Client: The target is a bacterial SGNH/GDSL hydrolase family protein: MNVEKPALKIAILGWGSLIWDEWPEFDKHHEEWLPGGPVLNLEFSRISESRKGALTVVIDNDHGAACDTQYAVSTRKNPDDAIADLRCREGTIITRMGYYFADGSRTCDPQVPETIAPWAAEKGFDVVIWTGLPSNFRAKTGKDFSITNAIDHLRSLLPEGKGMAATYVWRAPDFVKTKLRSALQIEPWFAGS

The starting design is an 85-residue minibinder: MTLEEQIAEKEKIISELEDILDELLLKQLPLKKRNMDIRNNPEYAEEVAELRRKIAELSKEIDEIEAVMLVVFYERKRLRAELAQ

Modelled complex:
Amino acid sequence: MNVEKPALKIAILGWGSLIWDEWPEFDKHHEEWLPGGPVLNLEFSRISESRKGALTVVIDNDHGAACDTQYAVSTRKNPDDAIADLRCREGTIITRMGYYFADGSRTCDPQVPETIAPWAAEKGFDVVIWTGLPSNFRAKTGKDFSITNAIDHLRSLLPEGKGMAATYVWRAPDFVKTKLRSALQIEPWFAGS
Amino acid sequence: MTLEEQIAEKEKIISELEDILDELLLKQLPLKKRNMDIRNNPEYAEEVAELRRKIAELSKEIDEIEAVMLVVFYERKRLRAELAQ
Repeated sequence: MNVEKPALKIAILGWGSLIWDEWPEFDKHHEEWLPGGPVLNLEFSRISESRKGALTVVIDNDHGAACDTQYAVSTRKNPDDAIADLRCREGTIITRMGYYFADGSRTCDPQVPETIAPWAAEKGFDVVIWTGLPSNFRAKTGKDFSITNAIDHLRSLLPEGKGMAATYVWRAPDFVKTKLRSALQIEPWFAGS
Repeated sequence: MTLEEQIAEKEKIISELEDILDELLLKQLPLKKRNMDIRNNPEYAEEVAELRRKIAELSKEIDEIEAVMLVVFYERKRLRAELAQ
């Protein structure tokens, strides 16, 4: 009789560049991206200065729209290794990492979205991890996030910044149907594909 | 300054450091991708050595920024706890 305990089942959530921008050192530690992740409130409300002012998509409980997401199963046995993989991929500090442990043994600094616990239970995941990077729009601009203010921000960018911003908005998976993305579809100056 | 103003200042510093970190990571990424492509080919041994040196230099800068960010992050956490009293 085999009495060995089952290995922990760990999910990584994805909705943006984790899915489309290949990073071999990270990608070798997870299985394929699958549809049917938890619904999360997402918006392009984080300004990236290294991407010349492009807006990147984050969990945003204040301004986000409910979006479908994807997930991938981590191949790590130790949850700390899986969390470290994502932290290194995202290039941020551990306190920006979101995680949910079904047994309640660990808590993270980011707020855990309400949809994650029931989703984890339905799918049979022991641990769920995601990037908890927040909106920084107000900190960067001095203005509250709004569709108008976000479009004004994008219009102010130099041509390289506009191009990078369009790449990030339009390469996001089709299921990332944020309010800003919808508004940008009728802005002819915001081409980039 | 009020506690709320001190917290906002820490948020701004964290945001600025995150920008620097993201820029360093974006500089390092193509070096890591090239290294993965050629690291096992002895014809490129000299290029691999140079890539590893550049990657290590960037990793050191990244580690230094992360250390400063964590100090500021925990100071902000302390201020938030103080405000909540």

How does it sit?

Consultant: Every structure and outcome here is a computer prediction, not a measurement. On binder helix 1, E18 pairs with target R46 and R96, and D22 with target R51, while L25 and L29 lie against target W23. On helix 2, M69, L70 and F73 gather around target I93, and E66 and K77 form salt bridges to target R87 and D109, respectively.

Client: How does the variant with D22Y and M69L compare in affinity?

Consultant: It is predicted to fall short of the start, which remains the working design. Tyrosine removes the charge that pairs with target R51, and leucine reshapes the side chain against target I93. No reliable pose emerges, and the effects can't be separated.

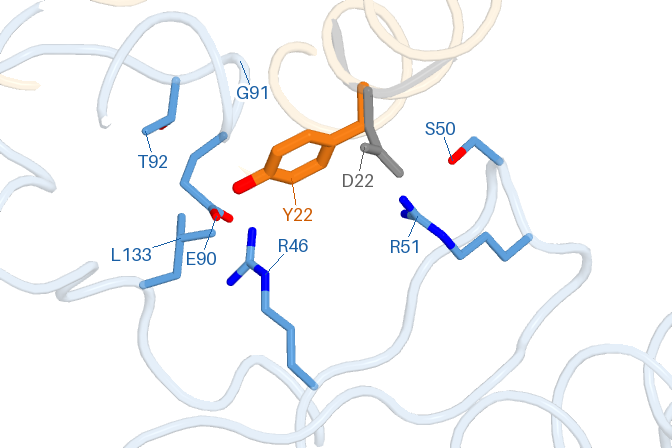
D22Y overlaid on the earlier pose near target R46, S50 and R51, with the old side chain gray, the new orange and target residues blue. Throughout, dashed lines are the polar contacts of just the one model drawn; some don't hold up in repeat predictions, and the text doesn't count them.

Client: Up, down or flat: binding after K33N and Y74M?

Consultant: Sharply down in the prediction, with no dependable pose. Binder K33 hydrogen-bonds to the backbone of target E22, and binder Y74 rests on target T95. Asparagine may lack the reach, and methionine the flat ring.

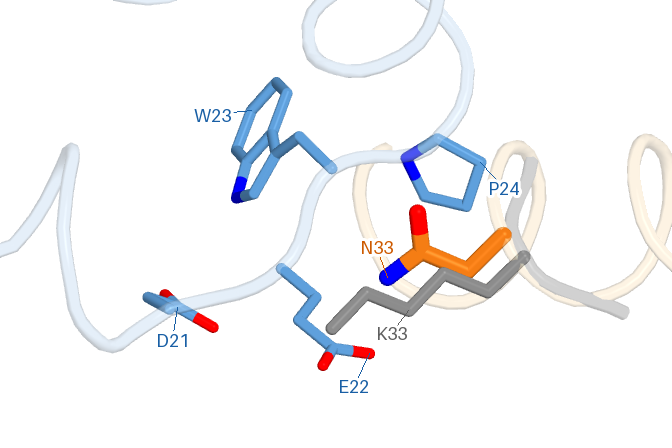
K33N overlaid on the earlier pose near target E22, W23 and P24.

Client: Is binding preserved with S15Y and D19H?

Consultant: No, predicted binding is greatly reduced and the placement uncertain. Histidine probably forfeits D19's salt bridge to target K140, while tyrosine adds bulk where serine only grazes target N136 and K140.

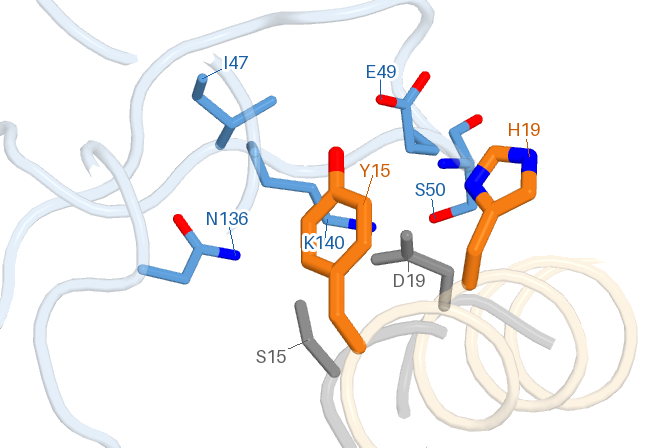
S15Y and D19H overlaid on the earlier pose near target E49, N136 and K140.

Client: How does S15Y compare when paired with L26K?

Consultant: It is predicted to fall far short, without a settled pose. Binder L26 lies against target S50 and R51, so lysine might be repelled by the arginine, though S15Y could also contribute.

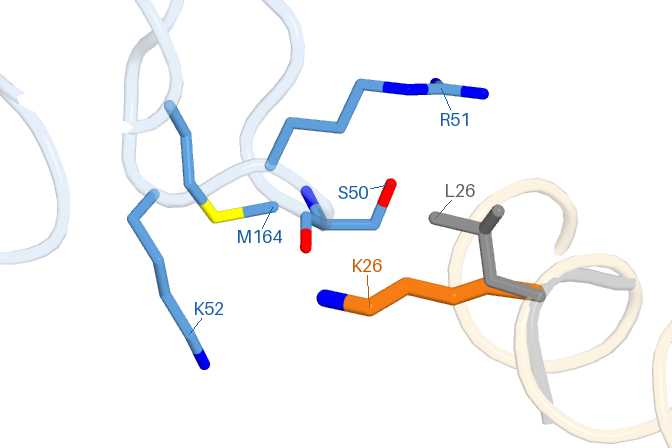
L26K overlaid on the earlier pose near target S50, R51 and K52.

Client: Up, down or flat after L26A?

Consultant: Down, as modelled. Alanine presumably gives up some of leucine's packing against target S50 and R51, but the pose is too uncertain to tell.

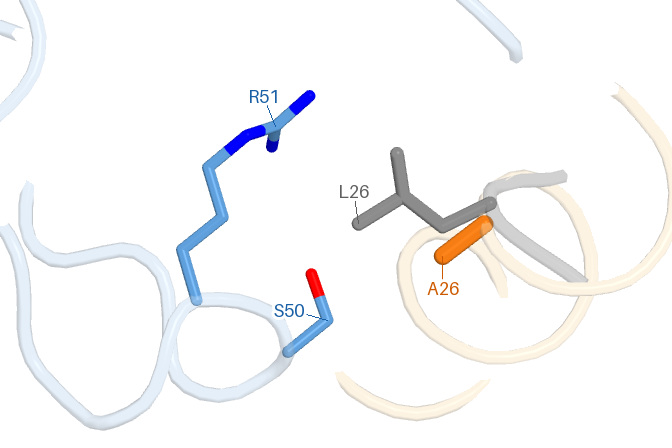
L26A overlaid on the earlier pose near target S50 and R51.

Client: Is binding preserved with M69H?

Consultant: Preserved and greatly improved in the prediction, so this becomes the working design. Methionine touches target I93, whereas histidine meets target T95, and the binder shifts. Binder D22 gains a salt bridge to target R96, and binder L21 and L25 gain packing on target I93 and T92. Some contacts go, including binder E18's bridge to target R46. The benefit may owe much to this reseating.

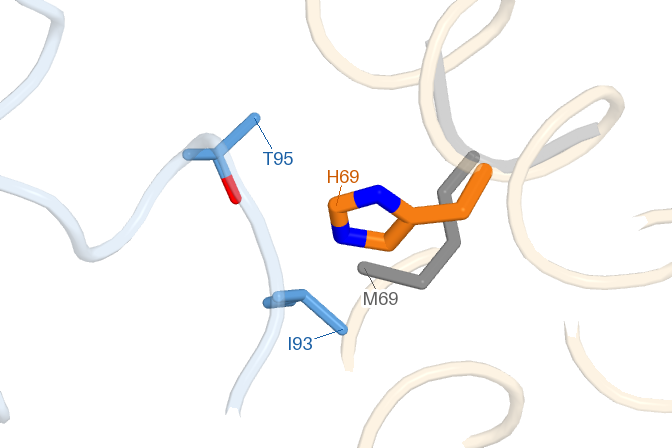
M69H near target I93 and T95, with the old binder overlaid on the new pose.

Client: How does D22G with L25S compare with that design?

Consultant: It is expected to fall far short, and has no reliable pose. Binder D22 now bridges target R46 and R96, and binder L25 covers target G91 and T92. Glycine removes the charge and tends to loosen helices, while serine offers little packing surface.

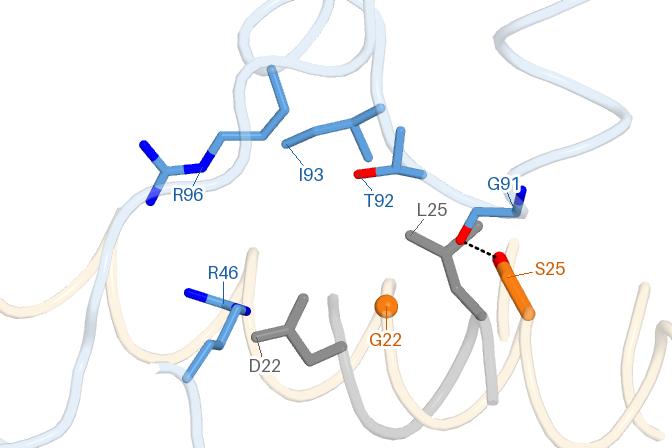
D22G and L25S near target R46, G91, T92 and R96.

Client: Up, down or flat with L25Q?

Consultant: Predicted binding is down. Glutamine still contacts target G91 and T92 and adds a hydrogen bond to the T92 backbone. That bond may not repay the cost of taking a polar amide out of water.

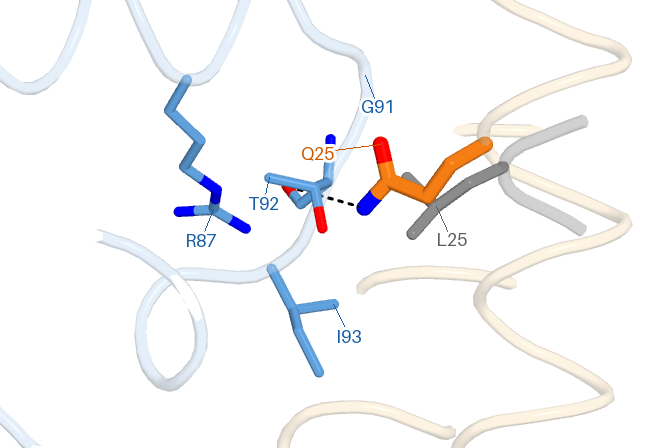
L25Q near target G91, T92 and I93.

Client: Does binding hold with M36H and H69L?

Consultant: No, it drops steeply in the prediction, leaving no trustworthy pose. Binder M36 leans on target E25 and binder H69 on target T95, so contacts on both helices are altered at once.

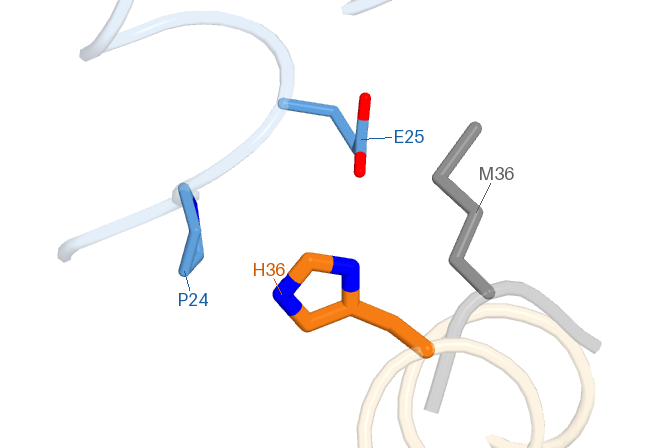
M36H near target P24 and E25.

Client: How does L25F with L29K compare?

Consultant: It is predicted to outperform the working design, and both edits carry forward. Phenylalanine extends leucine's coverage of target G91 and T92 to I93. Lysine keeps the contact with target W23, though close to the target's positive R51 and R89. The broader ring plausibly helps, but this pair doesn't isolate it.

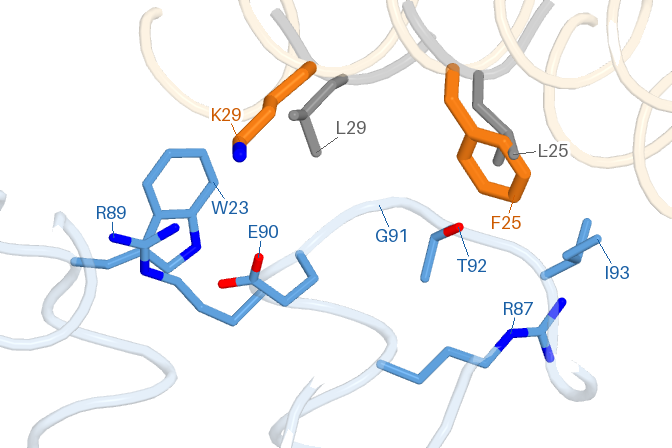
L25F and L29K near target W23, R89, G91, T92 and I93.

Client: Up, down or flat after H69F and L70K?

Consultant: Far down, as computed. Phenylalanine keeps target T95 and adds I93, and binder position 70 stays at the margin. Elsewhere, binder D22 and K33 lose salt bridges to target R96 and D21, suggesting a disturbed fit along helix 1.

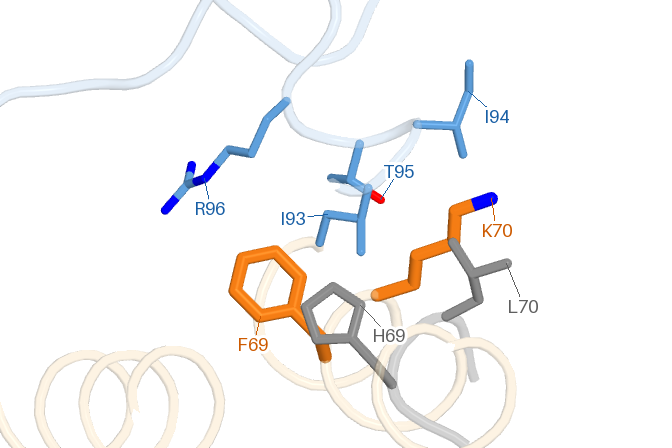
H69F and L70K near target I93, I94 and T95.

Client: Is binding preserved with F25M?

Consultant: No, the prediction has it reduced. Methionine touches the same target stretch, G91 to I93, but binder M36 and R39 lose packing along target W23 to E25. The rigid ring may seat the helix better than a flexible chain.

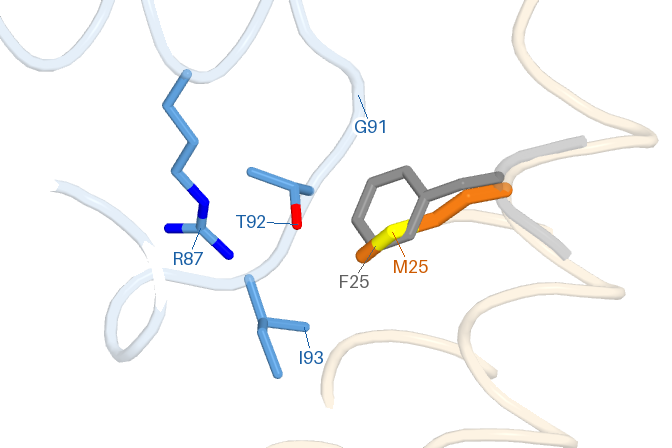
F25M near target G91, T92 and I93.

Client: How does E66D measure up?

Consultant: It falls short in predicted affinity. Aspartate retains the salt bridge to target R87 but loses the packing on target I93 and the hydrogen bond to target I94's backbone. Glutamate's extra carbon seems to supply the reach.

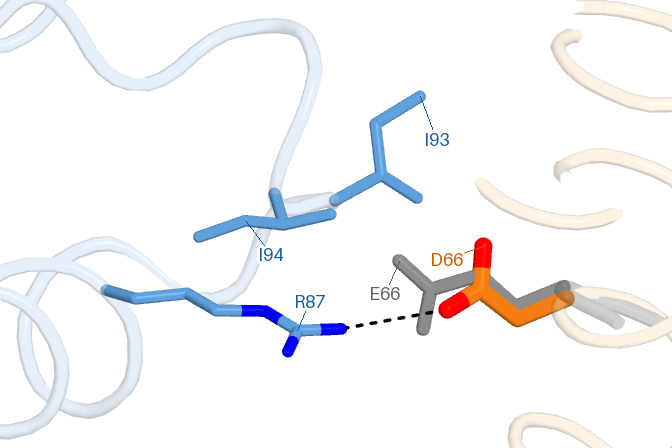
E66D near target R87, I93 and I94.

Client: Up, down or flat for K32I with M36I?

Consultant: Down, in the model. Binder position 32 hardly meets the target either way. At 36, isoleucine keeps target P24 and E25 but misses W23, perhaps because it is shorter than methionine. Either edit could be responsible.

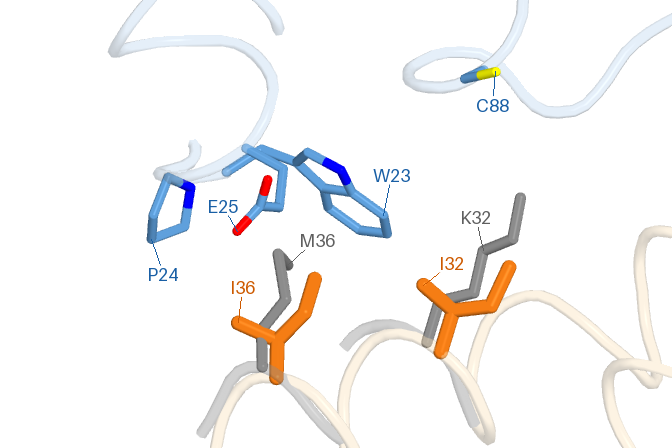
K32I and M36I near target W23, P24 and E25.

Client: Is binding preserved with F73K?

Consultant: No, it is predicted to be much weaker. The ring on helix 2 lies across target T95 and D109, which lysine only skims. No salt bridge to D109 appears in exchange, so packing seems to matter more here than opposite charge.

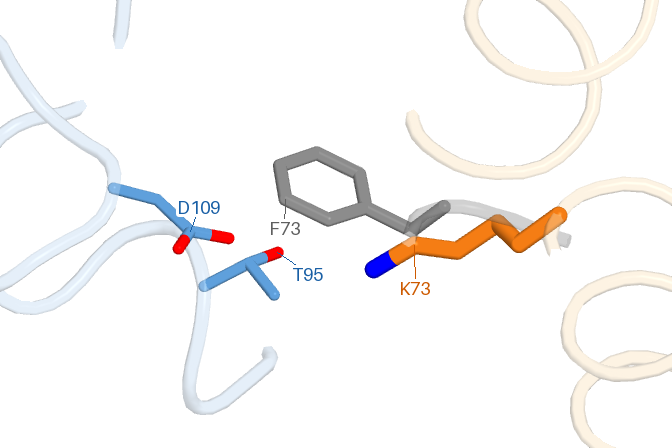
F73K near target T95 and D109.

Client: How does D22W with Y74R compare?

Consultant: It falls far short in the prediction, and its placement is unresolved. Tryptophan cannot replace the salt bridges to target R46 and R96, and arginine may not reproduce tyrosine's packing and hydrogen bond with target D109.

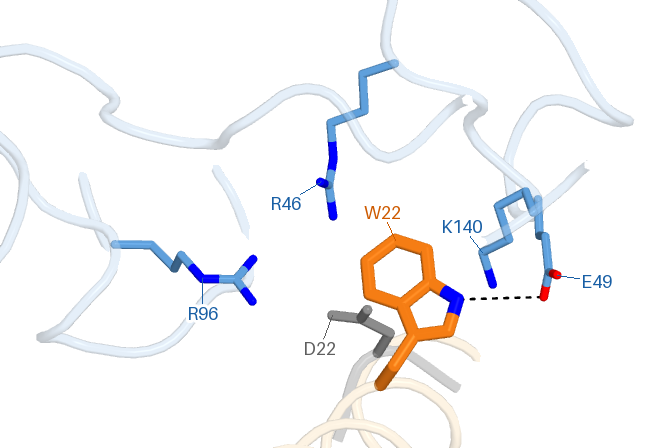
D22W near target R46, E49 and R96.

Client: Up, down or flat after L26A with R39Q?

Consultant: Up, as predicted, and both edits join the working design. Alanine keeps target S50 and lets go of E49. In the binder's loop, glutamine hydrogen-bonds to target E25, replacing arginine's salt bridge and packing. L26A alone hurts the starting design, so either Q39 compensates or the shifted interface suits alanine better.

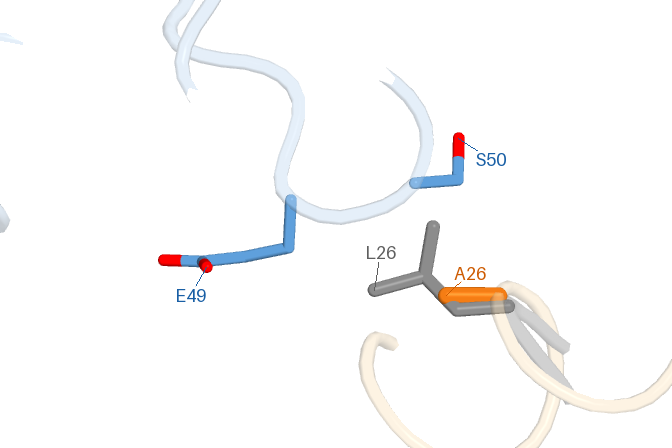
L26A near target E49 and S50.

Client: Is binding preserved with K77E?

Consultant: Yes, essentially preserved in the prediction, though the working design keeps K77. Glutamate loses the salt bridge to target D109 and finds no lasting partner, which suggests that bridge contributes little.

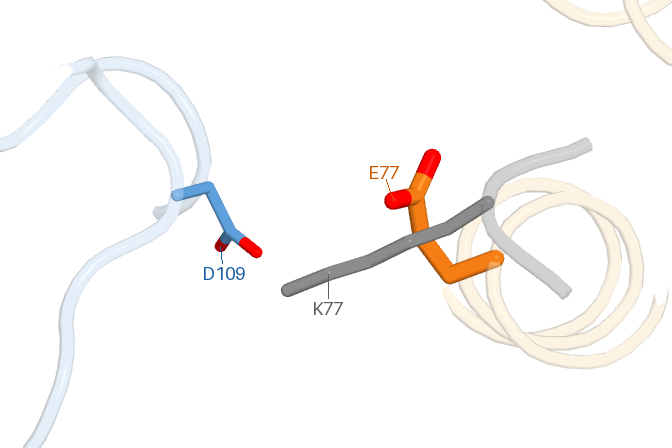
K77E near target D109.

Client: Which design is best overall?

Consultant: The one carrying L25F, L26A, L29K, R39Q and M69H, with a confidently modelled interface and far better predicted binding than the start: MTLEEQIAEKEKIISELEDILDELFAKQKPLKKRNMDIQNNPEYAEEVAELRRKIAELSKEIDEIEAVHLVVFYERKRLRAELAQ

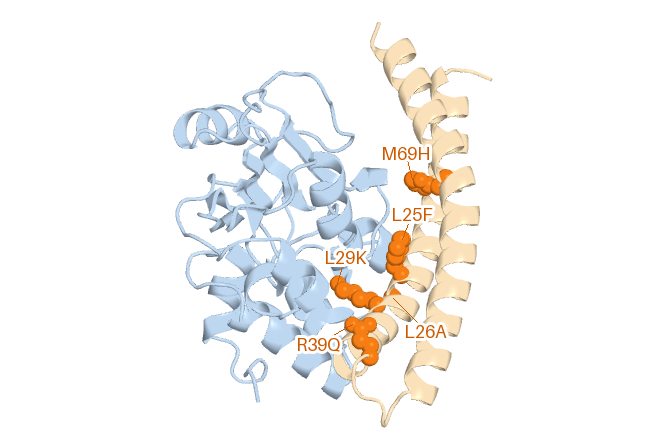
The final complex, with the target pale blue, the binder pale orange and side chains that differ from the start as orange spheres.

Client: What does this target want from a binder?

Consultant: The predictions favor close packing along target G91 to T95, flanked by acids facing its arginines. On binder helix 1, that means nonpolar L21 and aromatic F25, with E18 and D22 pairing with target R96, and D22 also with target R46. On helix 2, they favor histidine at 69, the clearest single gain, a full-length glutamate at 66 for target R87, and a ring at 73 over target T95 and D109. Binder K33 and M36 against target W23, and Y74 against target D109, also look worth keeping, though they change only in paired edits.

The predictions argue against polar or flexible replacements at binder position 25, a shorter acid at 66 and lysine at 73. Every variant that replaces D22 or H69 also fares worse, always alongside another edit. Contacts are unequal in worth: a new hydrogen bond can accompany weaker predicted binding, and a salt bridge can go at little cost.